# Design review: a minibinder against a bacterial phosphatase domain

The binder covers a mixed surface on the target, a bacterial phosphotyrosine protein phosphatase I domain-containing protein. A short helix presents small residues beside a histidine and a tryptophan, charged loops flank it, and a loop near the N terminus offers arginines and backbone hydrogen-bonding groups.

Target sequence: MFICSQNRWRSLSAERLFDQHPRYEARSAGTEPGARVRVTAGHLGWADVVLVMERRHADILRQKFGEALAGKRLINLRIPDKFQFLDHVLLDLLRERLREQLGPEVL

Starting design: SLRALKATLKRQMAEAEANLDALLAMLMSGRYSKREVKRKQRKAMDVLDSLHVRQVAAQDVLDIMTGRTPAEARPD

Predicted starting complex, target first:
Amino acid sequence: MFICSQNRWRSLSAERLFDQHPRYEARSAGTEPGARVRVTAGHLGWADVVLVMERRHADILRQKFGEALAGKRLINLRIPDKFQFLDHVLLDLLRERLREQLGPEVL
Amino acid sequence: SLRALKATLKRQMAEAEANLDALLAMLMSGRYSKREVKRKQRKAMDVLDSLHVRQVAAQDVLDIMTGRTPAEARPD
């Protein structure tokens, strides 16, 4: 499950990297009410791993959904808010960080 | 009307979110097949997410029609 604020660029791009993946199913959402898709406790409860783009996203999720996150791996990918949807640099950075956190065979 | 569409979407989202909450409770109980509950959760999230996308789109149009700026400058 990939999380940023608005679910328009970073988290949605991360989801698309997994569209045809044989083992991982990805979804994305945003923390803000005006996000493209807004995260709920149900989304977090479904996820095996939660990945955020910035520390502030992790802080918001813990504050709002602490119980749904209990015992789940929460990863901060440290992706800055300066990319548009499917930006080539964004995709390369996402692949690098995901391989670092989940292993070299993830993508 | 656009306001009537928003009210309908809001009601349908509340129903979809309640369904997703019930499925989460089923998952956490451990009394049901994890595979079957996650399959149902996927369907429920698809419904909820689709409704939310439509709600945001409807709100953006309403803001434009009333001279309000949509949240276009919000950080991602």

The 76-residue binder meets this surface with two helices and a C-terminal tail. All structures and binding changes described here come from computation, and none has been checked by experiment. Each design is made from the incumbent, the best design so far, and compared with it. A substitution carries forward only when its design becomes the incumbent.

## The tail and the face of helix 2

The p.Asp76Glu variant is likely to bind the target less avidly than the incumbent, here the starting design. Binder Asp76 hydrogen-bonds to the backbone of target Ser5, Arg8, Trp9 and Arg10, and forms a salt bridge with Arg10. Glutamate keeps the charge but makes no lasting contact, which suggests that its extra methylene puts the carboxylate out of register with this loop.

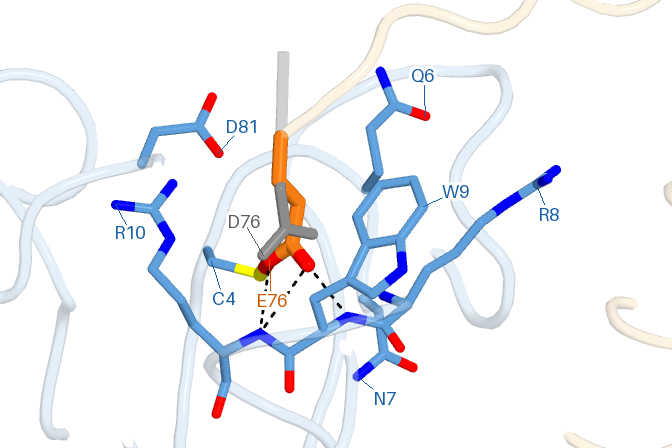
The p.Asp76Glu site, with the old side chain in gray, the new one in orange, and target residues including Arg8, Trp9 and Arg10 in blue. The close-ups each come from a single predicted structure, whose polar contacts are dashed; a bond that most other predictions lack is treated as absent in the text.

Combining p.Met45Tyr with p.Asp49Leu seems to hurt predicted binding badly. Binder Met45 lies against target Arg27, His43 and Trp46, while binder Asp49 pairs with that arginine and hydrogen-bonds to that histidine. The variant cannot be placed reliably on the target. Added bulk, lost charge or both could be responsible.

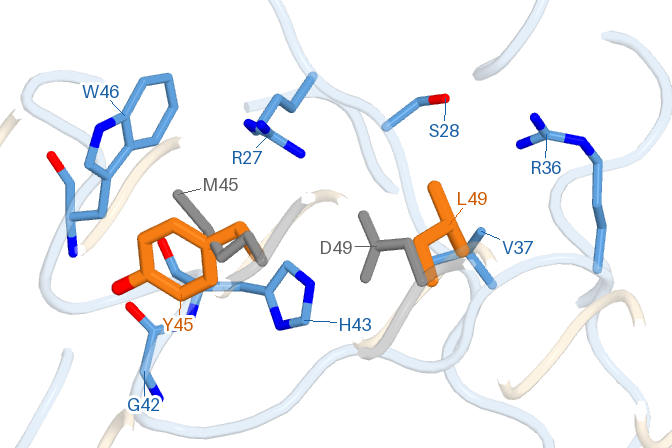
The p.Met45Tyr and p.Asp49Leu variant laid onto the earlier pose, near target Arg27, His43 and Trp46.

Modelling of p.Asp76Leu against the target places it below the incumbent. Leucine still touches target Trp9 and keeps a backbone hydrogen bond to target Asp81, but loses the salt bridge and the bonds to the loop backbone. Nonpolar contact appears to be a poor substitute for them.

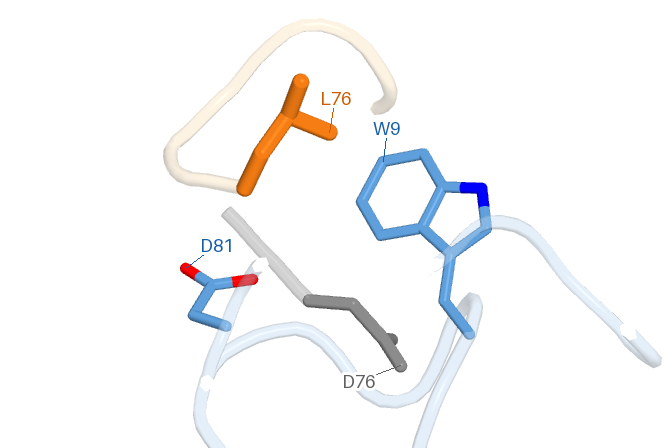
The p.Asp76Leu site by target Trp9 and Asp81, with the old binder laid onto the new pose.

The p.Arg42Tyr design is worth a look because it is predicted to impair binding severely. Binder Arg42 rests against target Glu25 and forms a salt bridge with it. With tyrosine, no dependable binding position emerges, plausibly because a neutral ring cannot replace that charge pair.

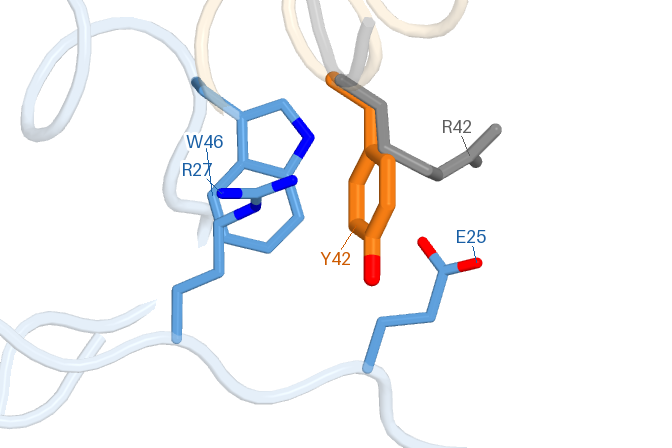
The p.Arg42Tyr site with target Glu25, Arg27 and Trp46.

Predicted binding with p.Lys38Trp worsens sharply. Binder Lys38 lies along target Trp46, hydrogen-bonds to its backbone and forms a salt bridge with target Asp48. The variant's placement is uncertain, but tryptophan lacks both the charge and the slender reach that seem to suit this spot.

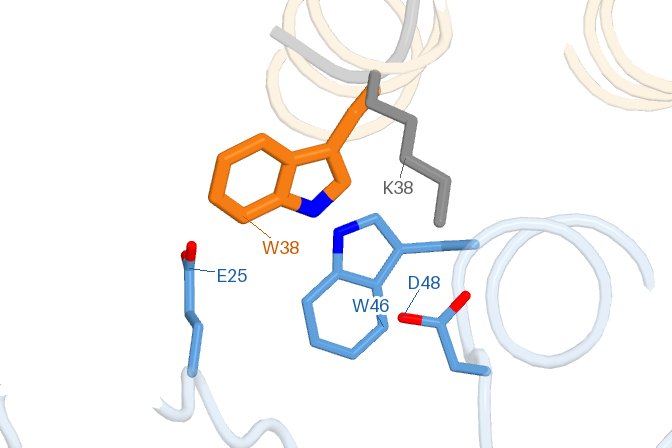
The p.Lys38Trp site with target Glu25, Trp46 and Asp48.

The variant carrying p.His52Pro and p.Val53Gln is expected to bind far less avidly than the incumbent. Binder His52 hydrogen-bonds to the backbone of target Pro33, Ala35 and Arg36, and binder Val53 leans on that arginine. The variant finds no convincing pose. Proline may disrupt helix 2, though its effect cannot be separated from glutamine's.

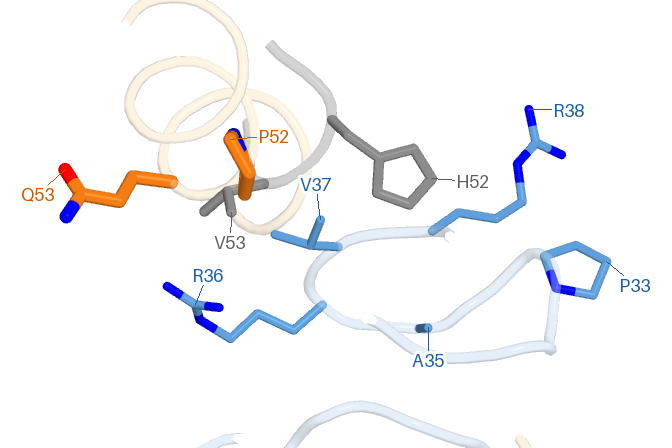
The p.His52Pro and p.Val53Gln variant laid onto the earlier pose, beside target Arg36, Val37 and Arg38.

The p.Asp76Tyr substitution seems to hurt greatly in the model. The aspartate's hydrogen bonds and its salt bridge to target Arg10 disappear, and tyrosine settles on no partner. A large neutral ring probably cannot fit where the small anion sits.

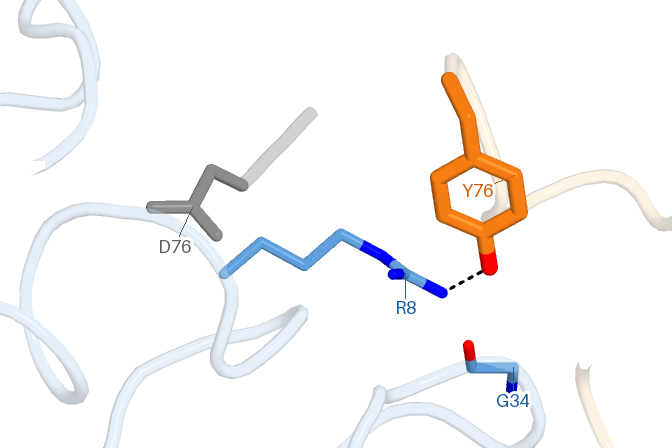
The p.Asp76Tyr site with target Arg8 and Gly34, the old binder laid onto the new pose.

## Around the target's short helix

Computed ranking of p.Gln41Met places it above the incumbent. Binder Gln41 contacts target Trp46, and methionine keeps that contact while also reaching target Gly42. A flexible nonpolar chain plausibly covers the surface that glycine leaves open better than an amide does. This design becomes the incumbent.

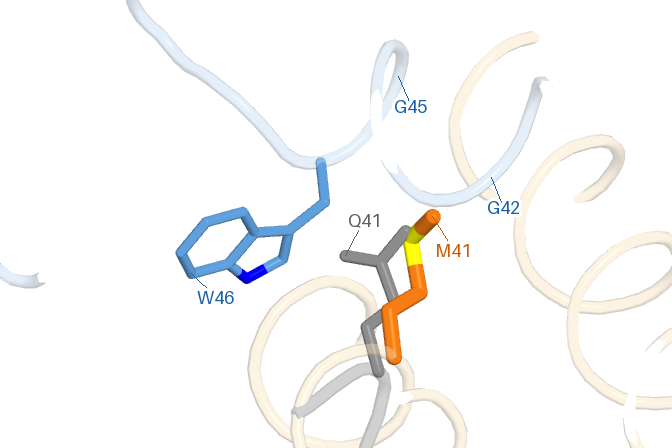
The p.Gln41Met site with target Gly42, Gly45 and Trp46.

The pairing of p.Met45Gly and p.Leu48Thr merits attention because it strongly impairs predicted binding. Glycine removes the side chain that meets target Arg27, His43 and Trp46, and may loosen the helix. Binder Leu48 only grazes target Thr40 and His43, so glycine is the likelier cause, but the variant has no trustworthy pose and neither substitution is tested alone.

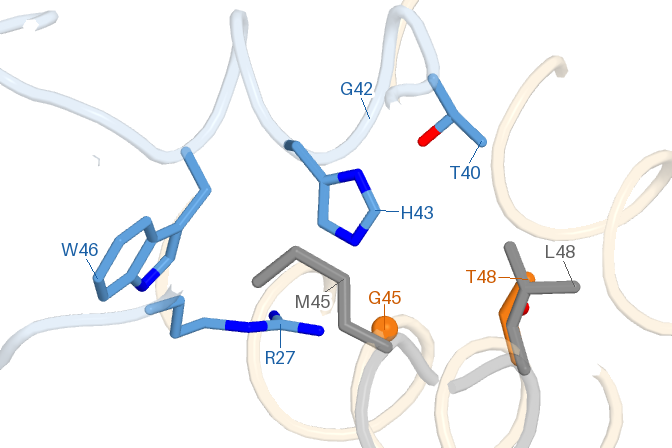
The p.Met45Gly and p.Leu48Thr sites with target Arg27, Thr40, His43 and Trp46.

Modelled binding with p.Met45Val worsens greatly. Valine still meets target Arg27 and His43 but falls short of Trp46, suggesting that methionine's length matters. Other contacts shift too. Binder Met41 and His52 gain interactions, but binder Arg42 comes close to the like-charged target Arg27, and binder Glu17 loses the incumbent's salt bridge to target Arg38.

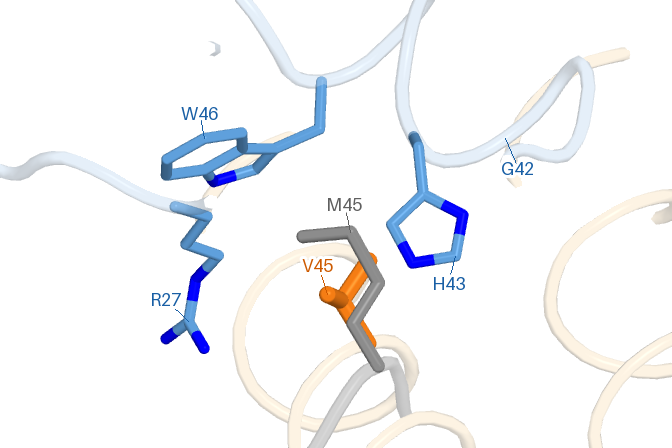
The p.Met45Val site with target Arg27, His43 and Trp46.

## The arginine-bearing loops

The variant with p.His52Tyr and p.Val53Glu is predicted to bind less avidly than the incumbent. Tyrosine sits against target Val37 and Arg38, as histidine does in this incumbent, and glutamate adds a salt bridge to target Arg36. These local contacts do not explain the decline, though loss of the bridge from binder Glu17 to target Arg38 may contribute.

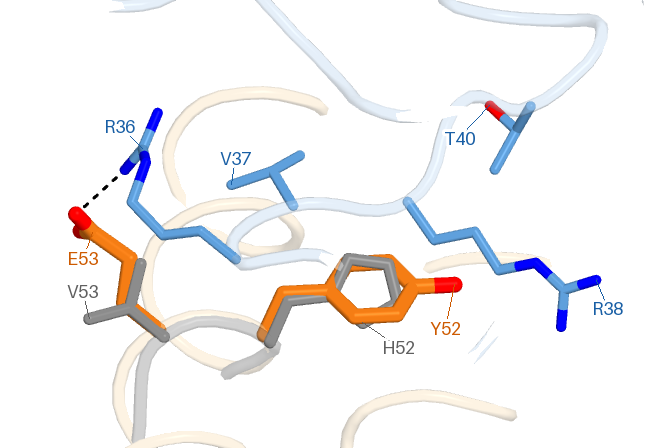
The p.His52Tyr and p.Val53Glu sites with target Arg36, Val37 and Arg38.

Together, p.Val53Glu and p.Asp76Trp seem to hurt computed binding. Glutamate again pairs with target Arg36, while tryptophan leaves the N-terminal loop to rest on that same arginine. Losing the aspartate's network is a plausible cost, but the glutamate may share the blame.

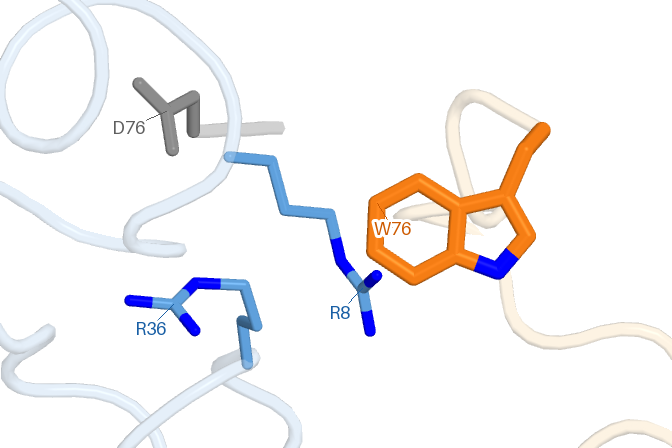
The p.Asp76Trp site with target Arg8 and Arg36, the old binder laid onto the new pose.

Modelling of p.Asp49Gly places it far below the incumbent. The salt bridge to target Arg27 and the hydrogen bond to target His43 vanish, and contact with target Val37 becomes marginal. Binder Val53 also slips off target Arg36, binder Asp76 loses its bond to target Ser5, and binder Arg42 nears target Arg27. The aspartate appears both to offset positive charge and to hold helix 2 in register.

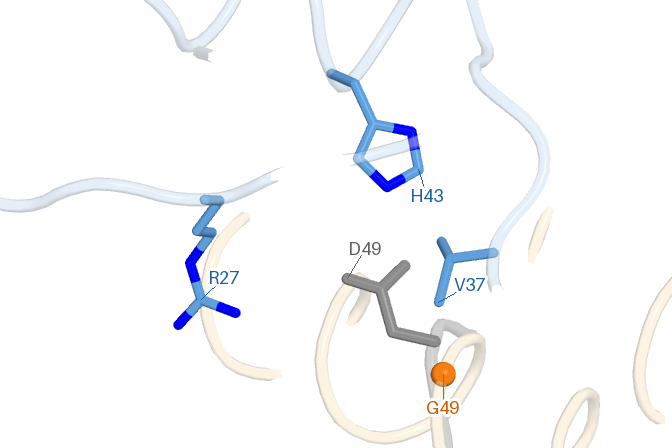
The p.Asp49Gly site with target Arg27, Val37 and His43.

## Where both binder helices meet the target

The design with p.Lys38Tyr and p.Met41Asn is worth examining because it is expected to impair binding severely. Tyrosine cannot supply lysine's salt bridge to target Asp48, and asparagine is shorter and more polar than the methionine covering target Gly42 and Trp46. Either could matter, and the modelled complex is too uncertain to say more.

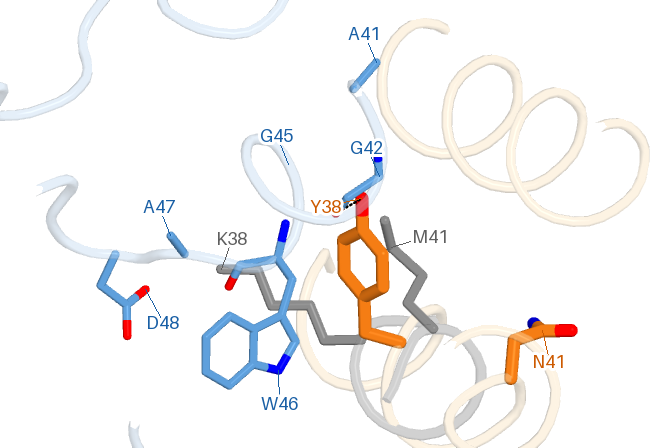
The p.Lys38Tyr and p.Met41Asn sites with target Gly42, Trp46 and Asp48.

Predicted binding with p.Leu24Ile worsens sharply. On helix 1, binder Leu24 touches target Ala41 and Gly45, whereas isoleucine touches target Ala41 and Gly42. The bridge from binder Glu17 to target Arg38 is also lost. Branching nearer the backbone may shift the helix on this shallow surface, although the contacts only partly explain so large an effect.

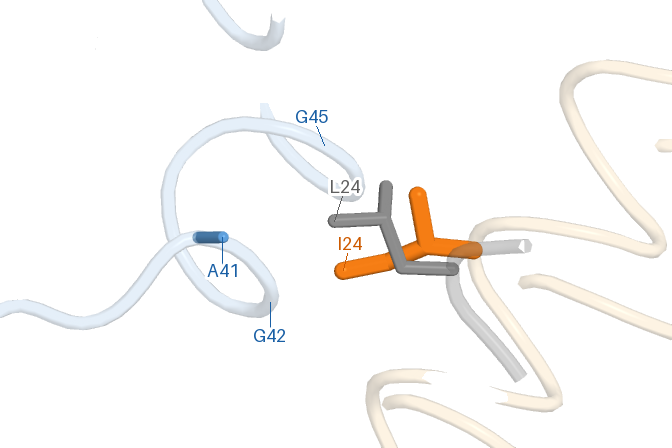
The p.Leu24Ile site with target Ala41, Gly42 and Gly45.

## Helix 2 and its adjoining loops

The variant combining p.His52Asn and p.Glu72Ser is predicted to bind more avidly than the incumbent. Asparagine keeps the contact with target Val37 and trades histidine's packing against target Arg38 for a hydrogen bond to its backbone. In the tail, serine only brushes target Arg8, against which binder Glu72 rests. The compact amide may fit its loop better, but neither substitution is isolated. Both join p.Gln41Met in the new incumbent.

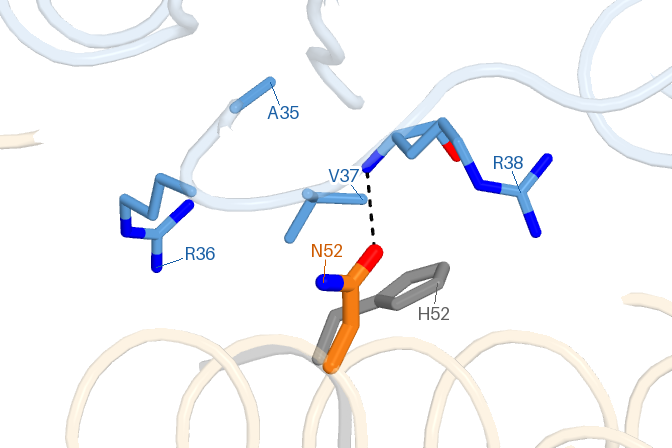
The p.His52Asn site with target Ala35, Arg36, Val37 and Arg38.

The p.Val53Ile substitution seems to do essentially nothing to predicted binding. Isoleucine retains valine's contact with target Arg36 and extends to target Val37. The extra carbon is apparently tolerated without benefit, and valine stays.

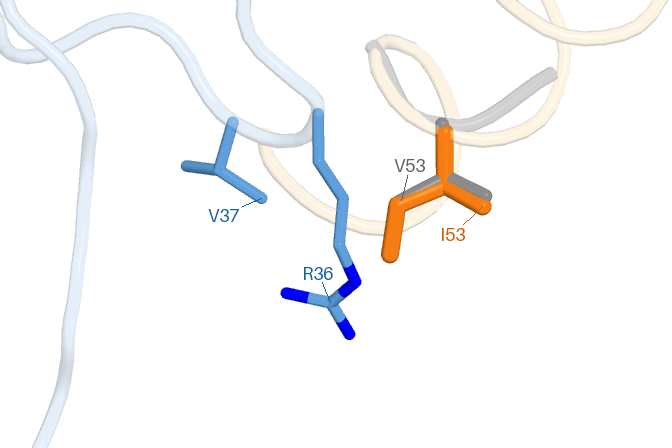
The p.Val53Ile site with target Arg36 and Val37.

Computed ranking of p.Met45Ser places it far below the incumbent. The variant has no well-defined position on the target. Small, polar serine probably cannot span target Arg27, His43 and Trp46 as methionine does, which agrees with the valine result.

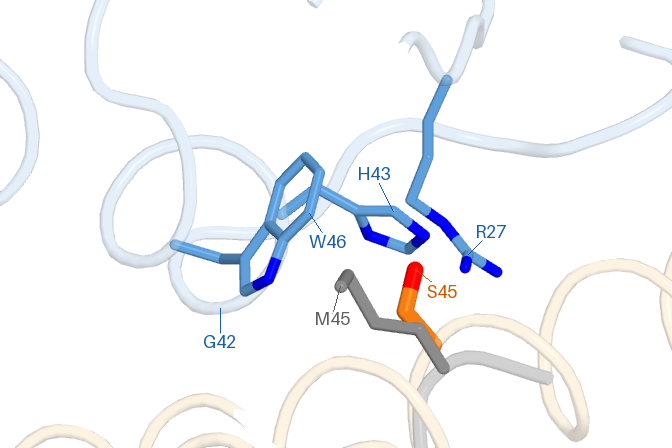
The p.Met45Ser variant laid onto the earlier pose, near target Arg27, His43 and Trp46.

The pairing of p.Arg31Lys and p.Val53Ile deserves a look because it leaves predicted binding about where it is. Neither arginine nor lysine at binder loop position 31 engages the target consistently, and isoleucine again adds contact with target Val37. Binder Lys38 is no longer close to the like-charged target Lys72, with no evident gain. The incumbent stands.

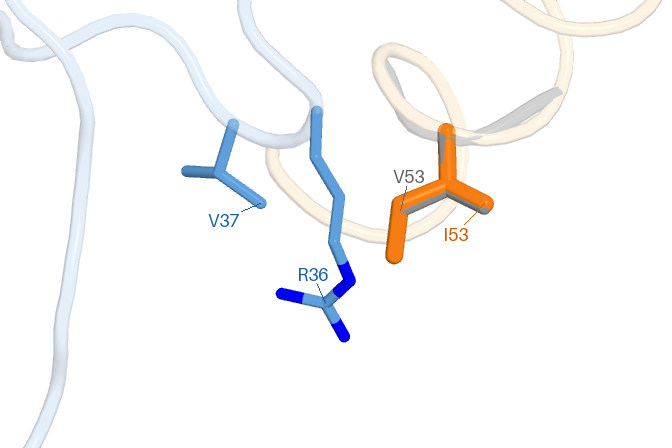
The p.Val53Ile site in this paired design, beside target Arg36 and Val37.

## The interface as a whole

The best design in the series carries p.Gln41Met, p.His52Asn and p.Glu72Ser. It is predicted to bind far better than the starting design, and its interface is modelled with confidence.

Final design: SLRALKATLKRQMAEAEANLDALLAMLMSGRYSKREVKRKMRKAMDVLDSLNVRQVAAQDVLDIMTGRTPASARPD

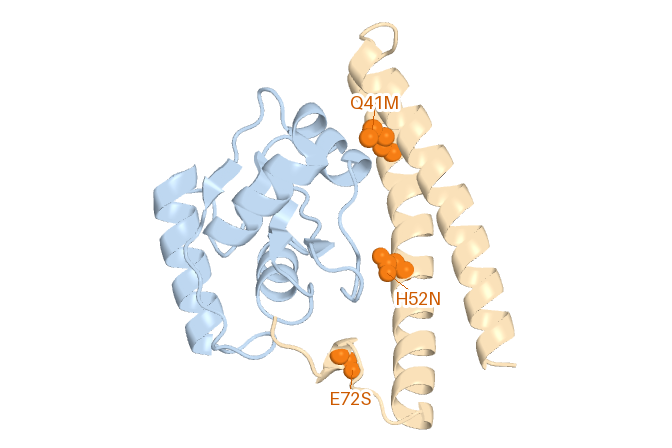
The final complex, with the target in pale blue, the binder in pale orange, and side chains that differ from the start as orange spheres.

The predictions favor flexible, nonpolar coverage of the target's short helix. Binder Met45 spans target Arg27, His43 and Trp46, binder Met41 covers target Gly42 and Trp46, and binder Leu24 lies over target Ala41 and the nearby glycines. Shape seems to count alongside hydrophobicity, since even valine at binder position 45 or isoleucine at 24 fares much worse.

Around that patch, they favor matched charges: binder Lys38 with target Asp48, binder Arg42 with target Glu25, and binder Asp49 with target Arg27. The bridges from binder Asp46 to target Arg27 and from binder Glu17 to target Arg38 are also present, though neither is tested directly. At binder position 76, the target's N-terminal loop prefers aspartate to every alternative tried, including glutamate.

Asparagine is favored at binder position 52, at least alongside serine at 72, and position 53 accepts valine or isoleucine. The predictions argue against replacing the paired charges with aromatic rings, putting glycine or proline into the contact face of helix 2, or shortening the side chain at binder position 45.